Biochemist: How does a small helical protein grip a surface that mixes acidic side chains, which are costly to strip of water, with exposed hydrophobic ones?

Structural biologist: That is the problem posed by this site on the CdiI immunity protein domain-containing protein from Alteromonadales. Every structure and binding effect here comes from computation, not experiment.

Biochemist: The target sequence is MNRLQALNEIINFGSNLELAAIRIHEFPFDTDEELITINRHHVEKVLKMFISGEISDEQVEQWANFIEGREDLNYDVFGNLIYILANPVLEGKLSISKARKFLDAI

The starting 82-residue minibinder is MSFLERFRRVAEPSGQDKKAIRRLELRIRYLEKAGTEEQLEALAAKARRLLARPDAPYSPEIVDAFIRGVEELYAEKEAARQ

Predicted starting complex, target first:
């Protein structure tokens, strides 16, 4: 599994997510390249998975923190939403009602 | 002088990787947003777990500057409450 594959598994909650989470730490942190841009589909999928109960609010938070922590991911279009999801201690715990509102606004 | 400015004065001349420094600067900006001691404690705990990882890329000087800055934020909030 290469860096791009591991990034895609993590940002998409893919079937190989656990392996990708291990593998991502094996790559050098020093790339200057933005490899993936976070788009509407990525965000929609995560919000829908949370609403359906497939993932928890903690998993959404971890996902958003992962994105904020990487220079090889560009999330500028969704910067405010990613900030909110990454920081429930500042912005409030994610709820089904909030997730539906976010989904309608994107 | 803000926490972020004090941290940068240590980090800029350190030679530490700029991407790694930007990660801590993001955490500092969130810590500066904390309005309550409870929020500050939660954000600080999250940052300390990041710094405690065995593969964390930060020198002891950078870790110390970050931890000291967090302690100063605690002291500032304590003083403001009194």
């Amino acid at each position: 599994m290469n860096r791009l594959q591991a990034l895609n598994e993590i940002i998409n909650f893919g079937s190989n997510l656990e392996l990708a989470a291990i593998r991502i730490h094996e790559f050098p942190f020093d790339t200057d390249e933005e490899l993936i841009t976070i788009n509407r589909h990525h965000v929609e999928k995560v919000l829908k998975m949370f609403i359906s109960g497939e993932i928890s609010d903690e998993q959404v938070e971890q996902w958003a923190n992962f994105i904020e922590g990487r220079e090889d991911l560009n999330y500028d279009v969704f910067g405010n939403l990613i900030y909110i999801l990454a920081n429930p201690v500042l912005e409030g715990k994610l709820s089904i009602s909030k997730a539906r509102k976010f989904l309608d606004a994107i | 002088m803000s926490f972020l400015e004090r941290f940068r004065r240590v980090a800029e001349p350190s030679g530490q990787d700029k991407k790694a420094i930007r990660r801590l600067e993001l955490r500092i900006r969130y810590l500066e947003k904390a309005g309550t001691e409870e929020q500050l404690e939660a954000l600080a705990a999250k940052a300390r777990r990041l710094l405690a990882r065995p593969d964390a890329p930060y020198s002891p000087e950078i870790v110390d500057a970050f931890i000291r800055g967090v302690e100063e934020l605690y002291a500032e909030k304590e003083a403001a409450r009194q």

What happens with the binder mutations Arg27 to Leu and Ala34 to Arg?

Structural biologist: The design is predicted to bind far worse, with no reliable placement. Arg27, in helix 2, only grazes the target's Asn65 and Glu68, and loop residue Ala34 its Leu90. Lost charge near an acid or added bulk could be responsible.

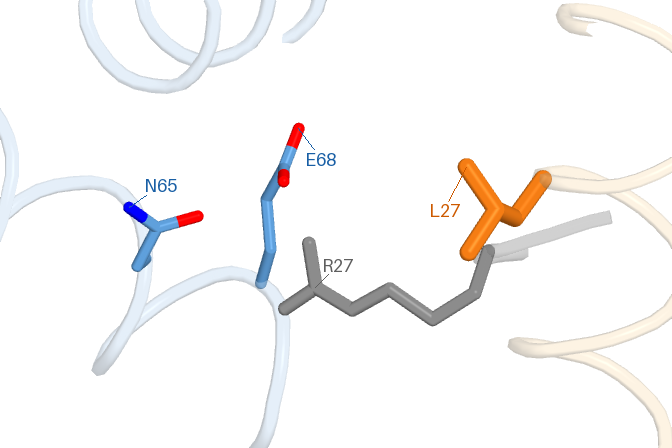
Arg27 to Leu near the target's Asn65 and Glu68, with the old side chain gray, the new one orange and target residues blue. Each close-up shows one of several predicted models, with close polar atoms joined by dashes; only those that persist from model to model count as bonds in the text.

Biochemist: What about Leu26 to Ile with Ala42 to Gly?

Structural biologist: The pair is predicted to be very harmful, leaving the pose uncertain. Leu26 rests against the target's Glu68, while Ala42, in helix 3, brushes its Val89. Both replacements suit helices less well, but neither is tested separately.

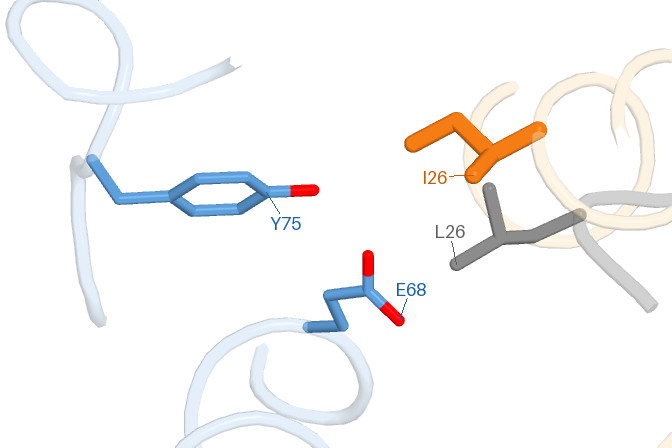
Leu26 to Ile beside the target's Glu68 and Tyr75.

Biochemist: And Asp17 to Glu with Lys46 to Arg?

Structural biologist: This design is predicted to bind better and becomes the incumbent. Loop position 17 has no stable contact either way. In helix 3, Arg46 gives up lysine's salt bridge to the target's Glu61, keeps hydrogen bonds to Asn65 and the Ala86 backbone, and adds one to Asn87. Its broad guanidinium may suit this polar cluster, though the credit cannot be divided.

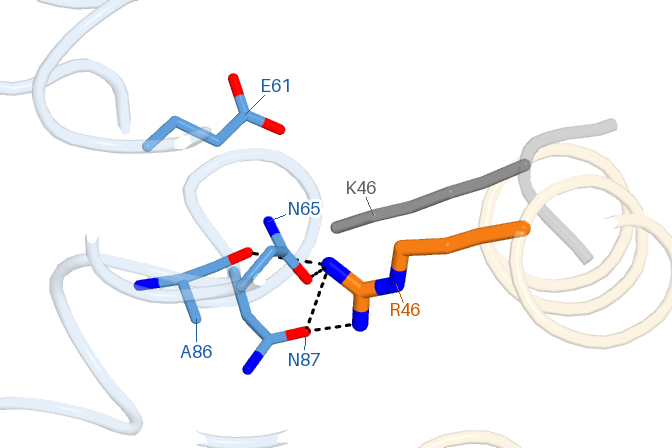
Lys46 to Arg among the target's Glu61, Asn65, Ala86 and Asn87.

Biochemist: How do Tyr30 to Arg and Ala75 to Glu fare?

Structural biologist: Together they are predicted to be helpful, and both carry forward. Tyr30, in helix 2, hydrogen-bonds to the target's Glu68 and lies against Tyr83 and Asn87. Arginine makes a salt bridge with Glu68 and still leans on Tyr83, plausibly a better match for an acid. Position 75, in helix 4, has no lasting contact, but the binder's Ala20 now meets the target's Phe29.

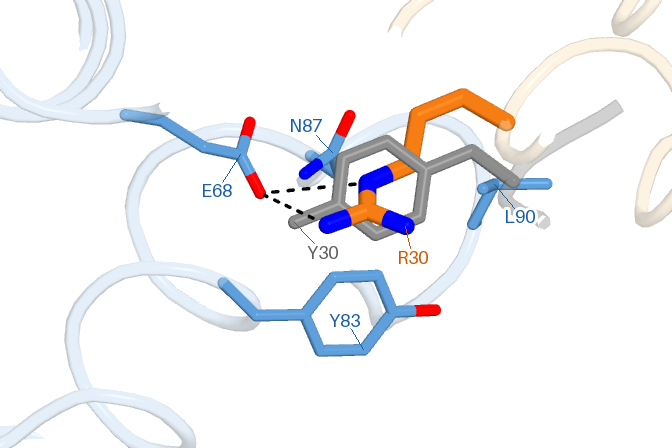
Tyr30 to Arg with the target's Glu68, Tyr83 and Asn87.

Biochemist: What follows from Ala20 to Gln and Leu43 to Met?

Structural biologist: Predicted binding is much worse, and no dependable pose emerges. Ala20 sits against the target's Phe29, and Leu43 against its Val89 and Leu90. Either longer side chain might disturb a close hydrophobic fit.

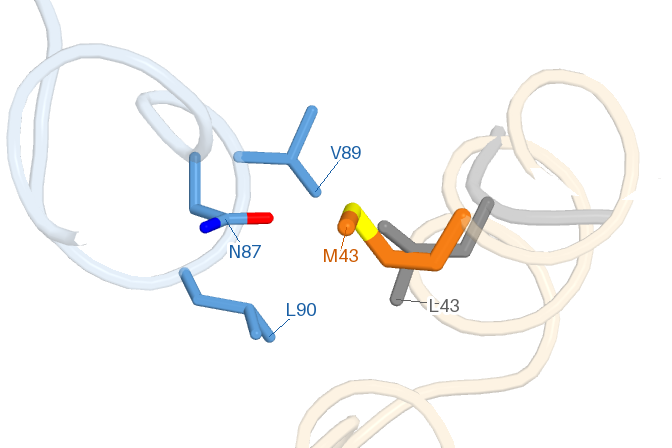
Leu43 to Met near the target's Val89 and Leu90.

Biochemist: And Arg53 to Ser?

Structural biologist: It is predicted to be helpful, giving a new incumbent. This loop position keeps its hydrogen bond to the target's His25 but stops touching Phe29. The binder's Pro54 and Asp55 now reach His25, and its Arg23 meets the target's Gly69. A smaller residue perhaps lets the loop settle closer.

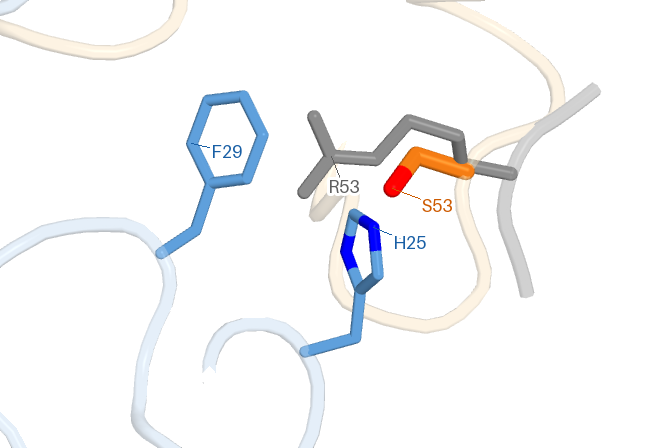
Arg53 to Ser beside the target's His25 and Phe29.

Biochemist: What of Glu17 to Ser with Val63 to Ile?

Structural biologist: The design is predicted to bind better and takes over as incumbent. Glu17 by now grazes the target's Asp30, whereas serine hydrogen-bonds to it, replacing a like charge with a donor. Position 63, in helix 4, makes no persistent contact, although an internal contribution remains possible.

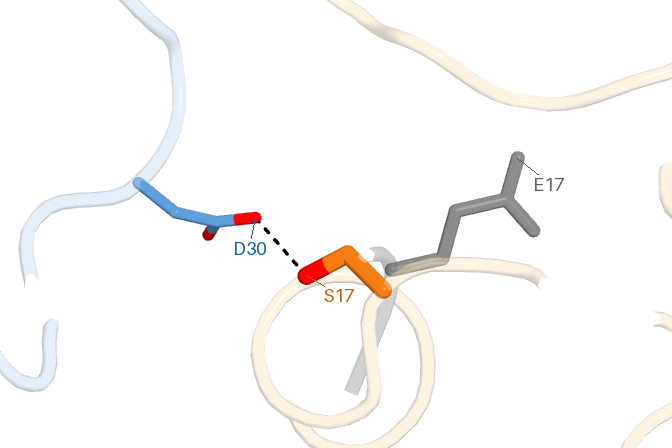
Glu17 to Ser beside the target's Asp30.

Biochemist: Suppose we combine Lys19 to Val and Gln39 to Glu?

Structural biologist: That is predicted to be very harmful, with no trustworthy pose. Lys19, in helix 2, lies against the target's Asp30 and Glu71 and hydrogen-bonds to the Thr31 backbone. Gln39, in helix 3, bonds to the backbone of its Val89. Both mutations remove hydrogen-bond donors, so either could matter.

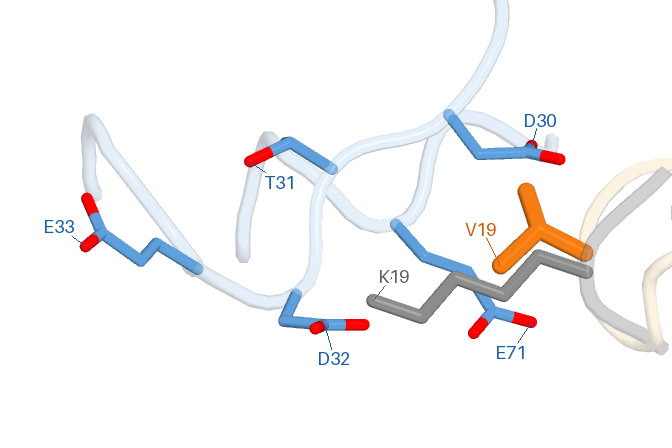
Lys19 to Val near the target's Asp30, Thr31 and Glu71.

Biochemist: How about Arg30 to His and Lys33 to Val?

Structural biologist: The design is predicted to bind far worse and adopts a different pose. His30 touches the target's Leu90 instead of pairing with Glu68. Val33 loses lysine's hydrogen bond to the target's Tyr83 and its packing against Tyr83 and Leu90. Reach and positive charge probably both count here.

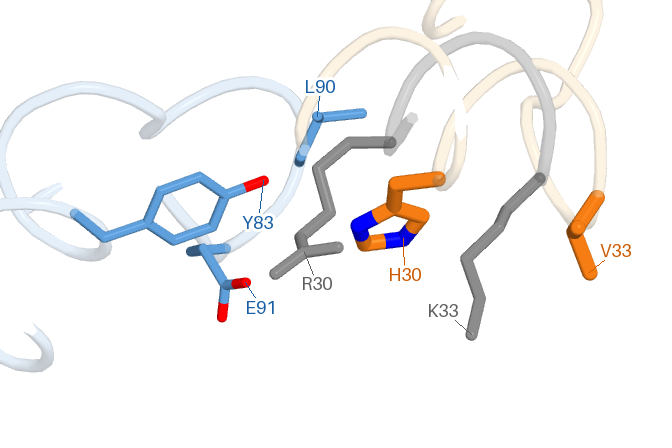
Arg30 to His and Lys33 to Val near the target's Tyr83 and Leu90.

Biochemist: And Ser17 to Ala?

Structural biologist: This is predicted to be very harmful. Alanine merely brushes the target's Phe29 and Asp30, without the hydrogen bond, and the binder's Arg22 loses a salt bridge to the target's Glu71. Serine's value therefore seems to involve its hydroxyl, beyond removing an acid.

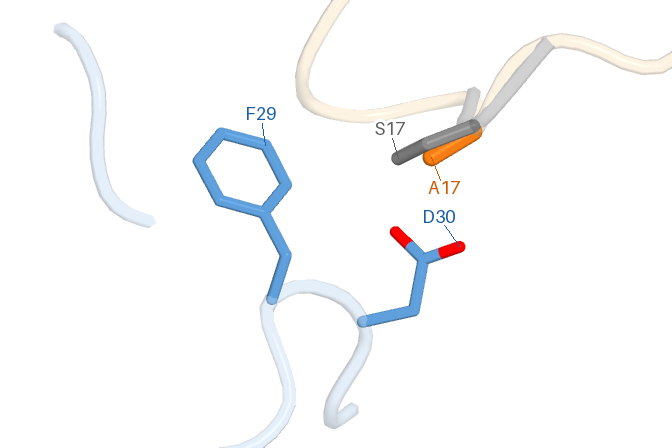
Ser17 to Ala beside the target's Phe29 and Asp30.

Biochemist: What does Gln39 to Glu do alone?

Structural biologist: It is predicted to bind much worse, with no convincing placement. Glutamine's amide can donate a hydrogen bond to the backbone of the target's Val89. Glutamate has nearly the same shape but cannot, and would put charge against a hydrophobic patch.

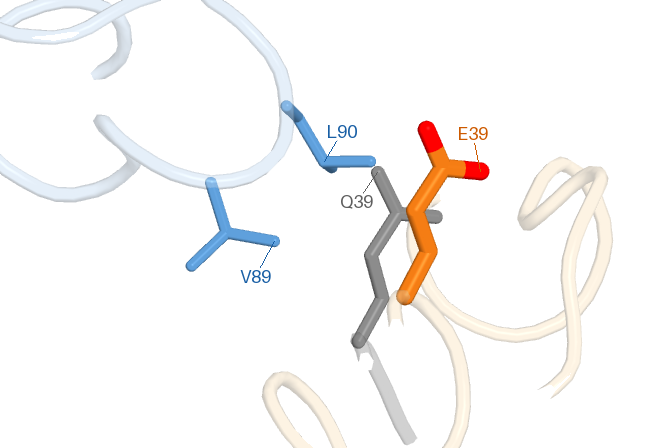
Gln39 to Glu near the target's Val89 and Leu90.

Biochemist: And Leu43 to Glu?

Structural biologist: The mutation is predicted to be severely harmful, and the pose becomes unreliable. Leucine covers the target's Val89 and Leu90, where a carboxylate would probably shed water without gaining a partner.

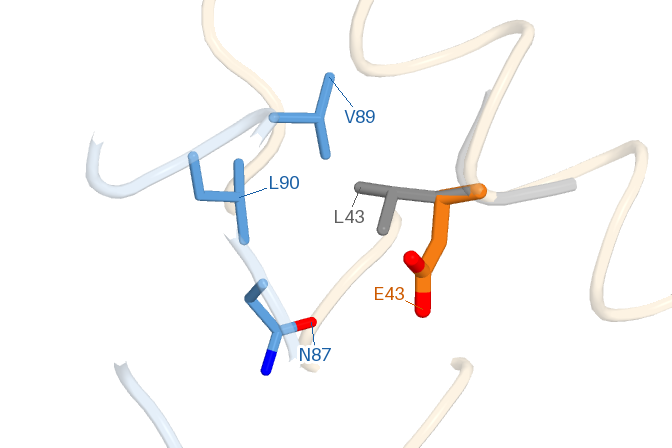
Leu43 to Glu near the target's Val89 and Leu90.

Biochemist: What about Tyr58 to Phe?

Structural biologist: It is predicted to be harmless, with no clear gain, so the incumbent stays. Either ring at this loop position rests on the target's Phe29, suggesting the hydroxyl is dispensable.

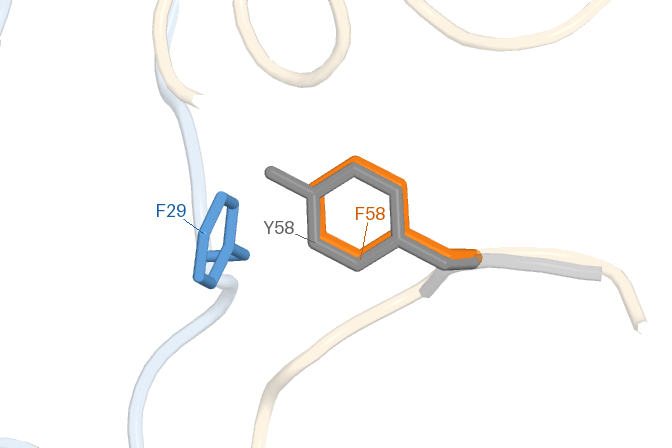
Tyr58 to Phe beside the target's Phe29.

Biochemist: How do Leu26 to His and Ala42 to Asp fare?

Structural biologist: The design is predicted to bind far worse, without a credible pose. In the incumbent, Leu26 touches the target's Glu68 and Ala42 sits against its Val89. Polar replacements may spoil that packing, but these positions again change together, so neither can be singled out.

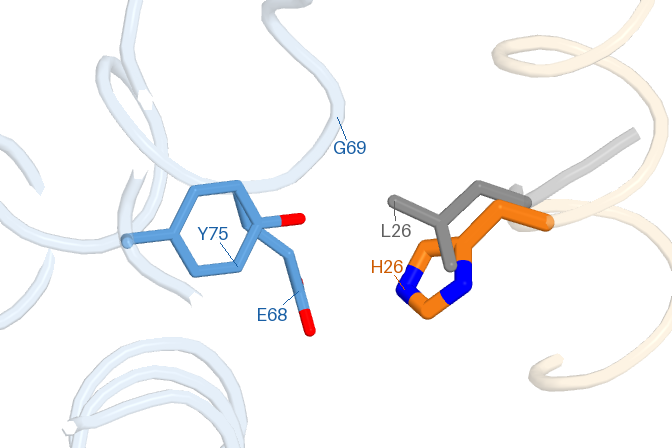
Leu26 to His near the target's Glu68, Gly69 and Tyr75.

Biochemist: And Arg23 to Asp with Arg27 to Lys?

Structural biologist: These are predicted to be very harmful, leaving placement in doubt. Arg23, in helix 2, lies against the target's Phe29 and Gly69, while Arg27 only skims its Asn65 and Glu68. Lysine preserves charge, making aspartate the likelier cause, though the pair cannot establish that.

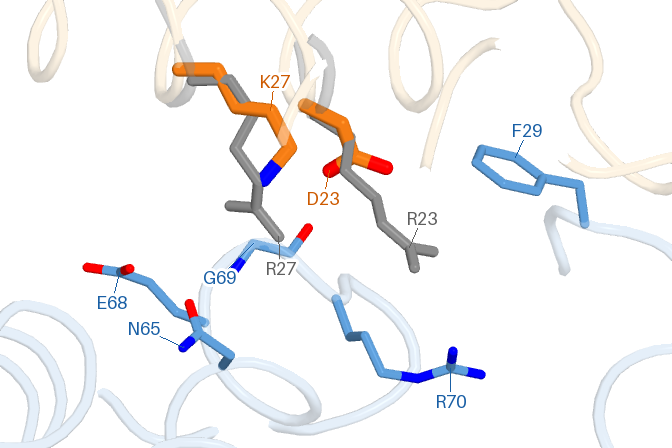
Arg23 to Asp and Arg27 to Lys near the target's Phe29, Glu68, Gly69 and Arg70.

Biochemist: What about Lys19 to Glu with Gln39 to Glu?

Structural biologist: Predicted binding is far worse, and the pose shifts. Glu19 leaves lysine's partners for the target's Phe29 and a salt bridge with Arg70, while the binder's Ala20 and Arg23 lose Phe29. Glu39 still touches the target's Val89 but lacks the backbone bond. Since Glu39 is predicted to be very harmful alone, Glu19's share is unclear.

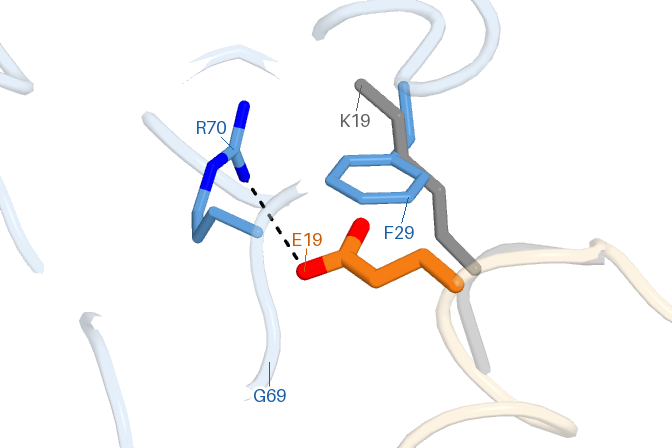
Lys19 to Glu near the target's Phe29, Gly69 and Arg70.

Biochemist: And Arg23 to Asp by itself?

Structural biologist: It is predicted to bind much worse, in a shifted pose. Aspartate scarcely reaches the target's Gly69 and loses Phe29, while the binder's Lys19 leaves the target's Asp30, Thr31 and Glu71. Although Arg23 sits near the target's like-charged Arg70, its long side chain and the acidic surroundings apparently outweigh that repulsion.

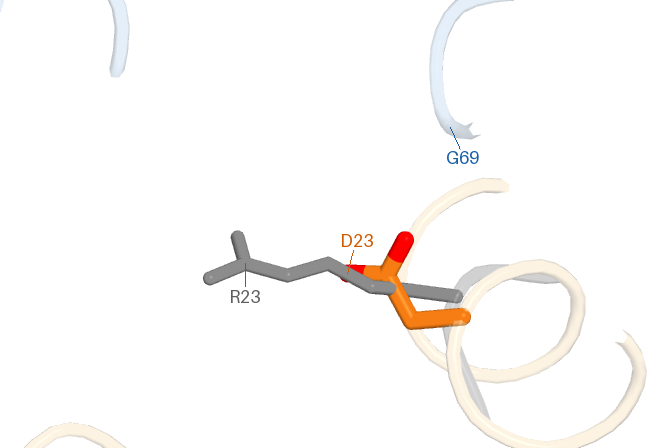
Arg23 to Asp beside the target's Gly69.

Biochemist: Which design comes out best overall?

Structural biologist: The incumbent, carrying Asp17 to Ser, Tyr30 to Arg, Lys46 to Arg, Arg53 to Ser, Val63 to Ile and Ala75 to Glu. It is predicted to bind far better than the start, with a confidently modelled interface.

Its sequence is MSFLERFRRVAEPSGQSKKAIRRLELRIRRLEKAGTEEQLEALAARARRLLASPDAPYSPEIIDAFIRGVEELYEEKEAARQ

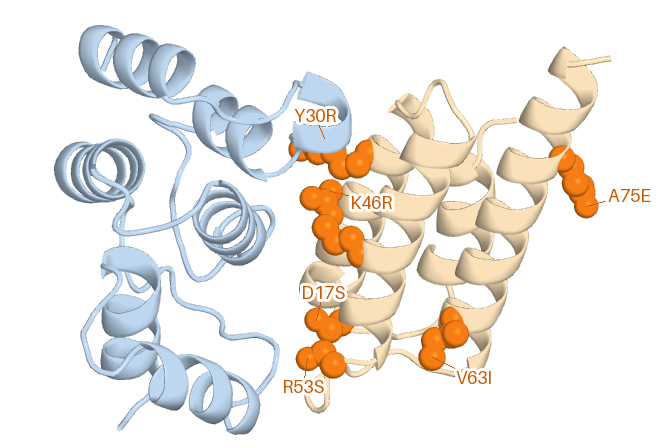
The final complex, with the target pale blue, the binder pale orange and side chains differing from the start as orange spheres.

Biochemist: So what does this target want from a binder?

Structural biologist: The predictions favor long, positive side chains along helix 2, at positions 19, 22, 23, 30 and 33, facing the target's acidic loops and Tyr83, with Leu26 against its Glu68. They favor hydrogen-bond donors: Ser17 for the target's Asp30, Gln39 for its Val89 backbone and Arg46 for its Asn65 and Asn87. Ala42 and Leu43 supply nonpolar cover for the target's Val89 and Leu90, small Ser53 suits its His25, and Ala20 and either tested ring at 58 meet its Phe29. Some of these preferences rest only on contacts or paired mutations. The clearest things to avoid, according to the predictions, are acids at binder positions 23, 39 and 43, and losing the hydroxyl at 17.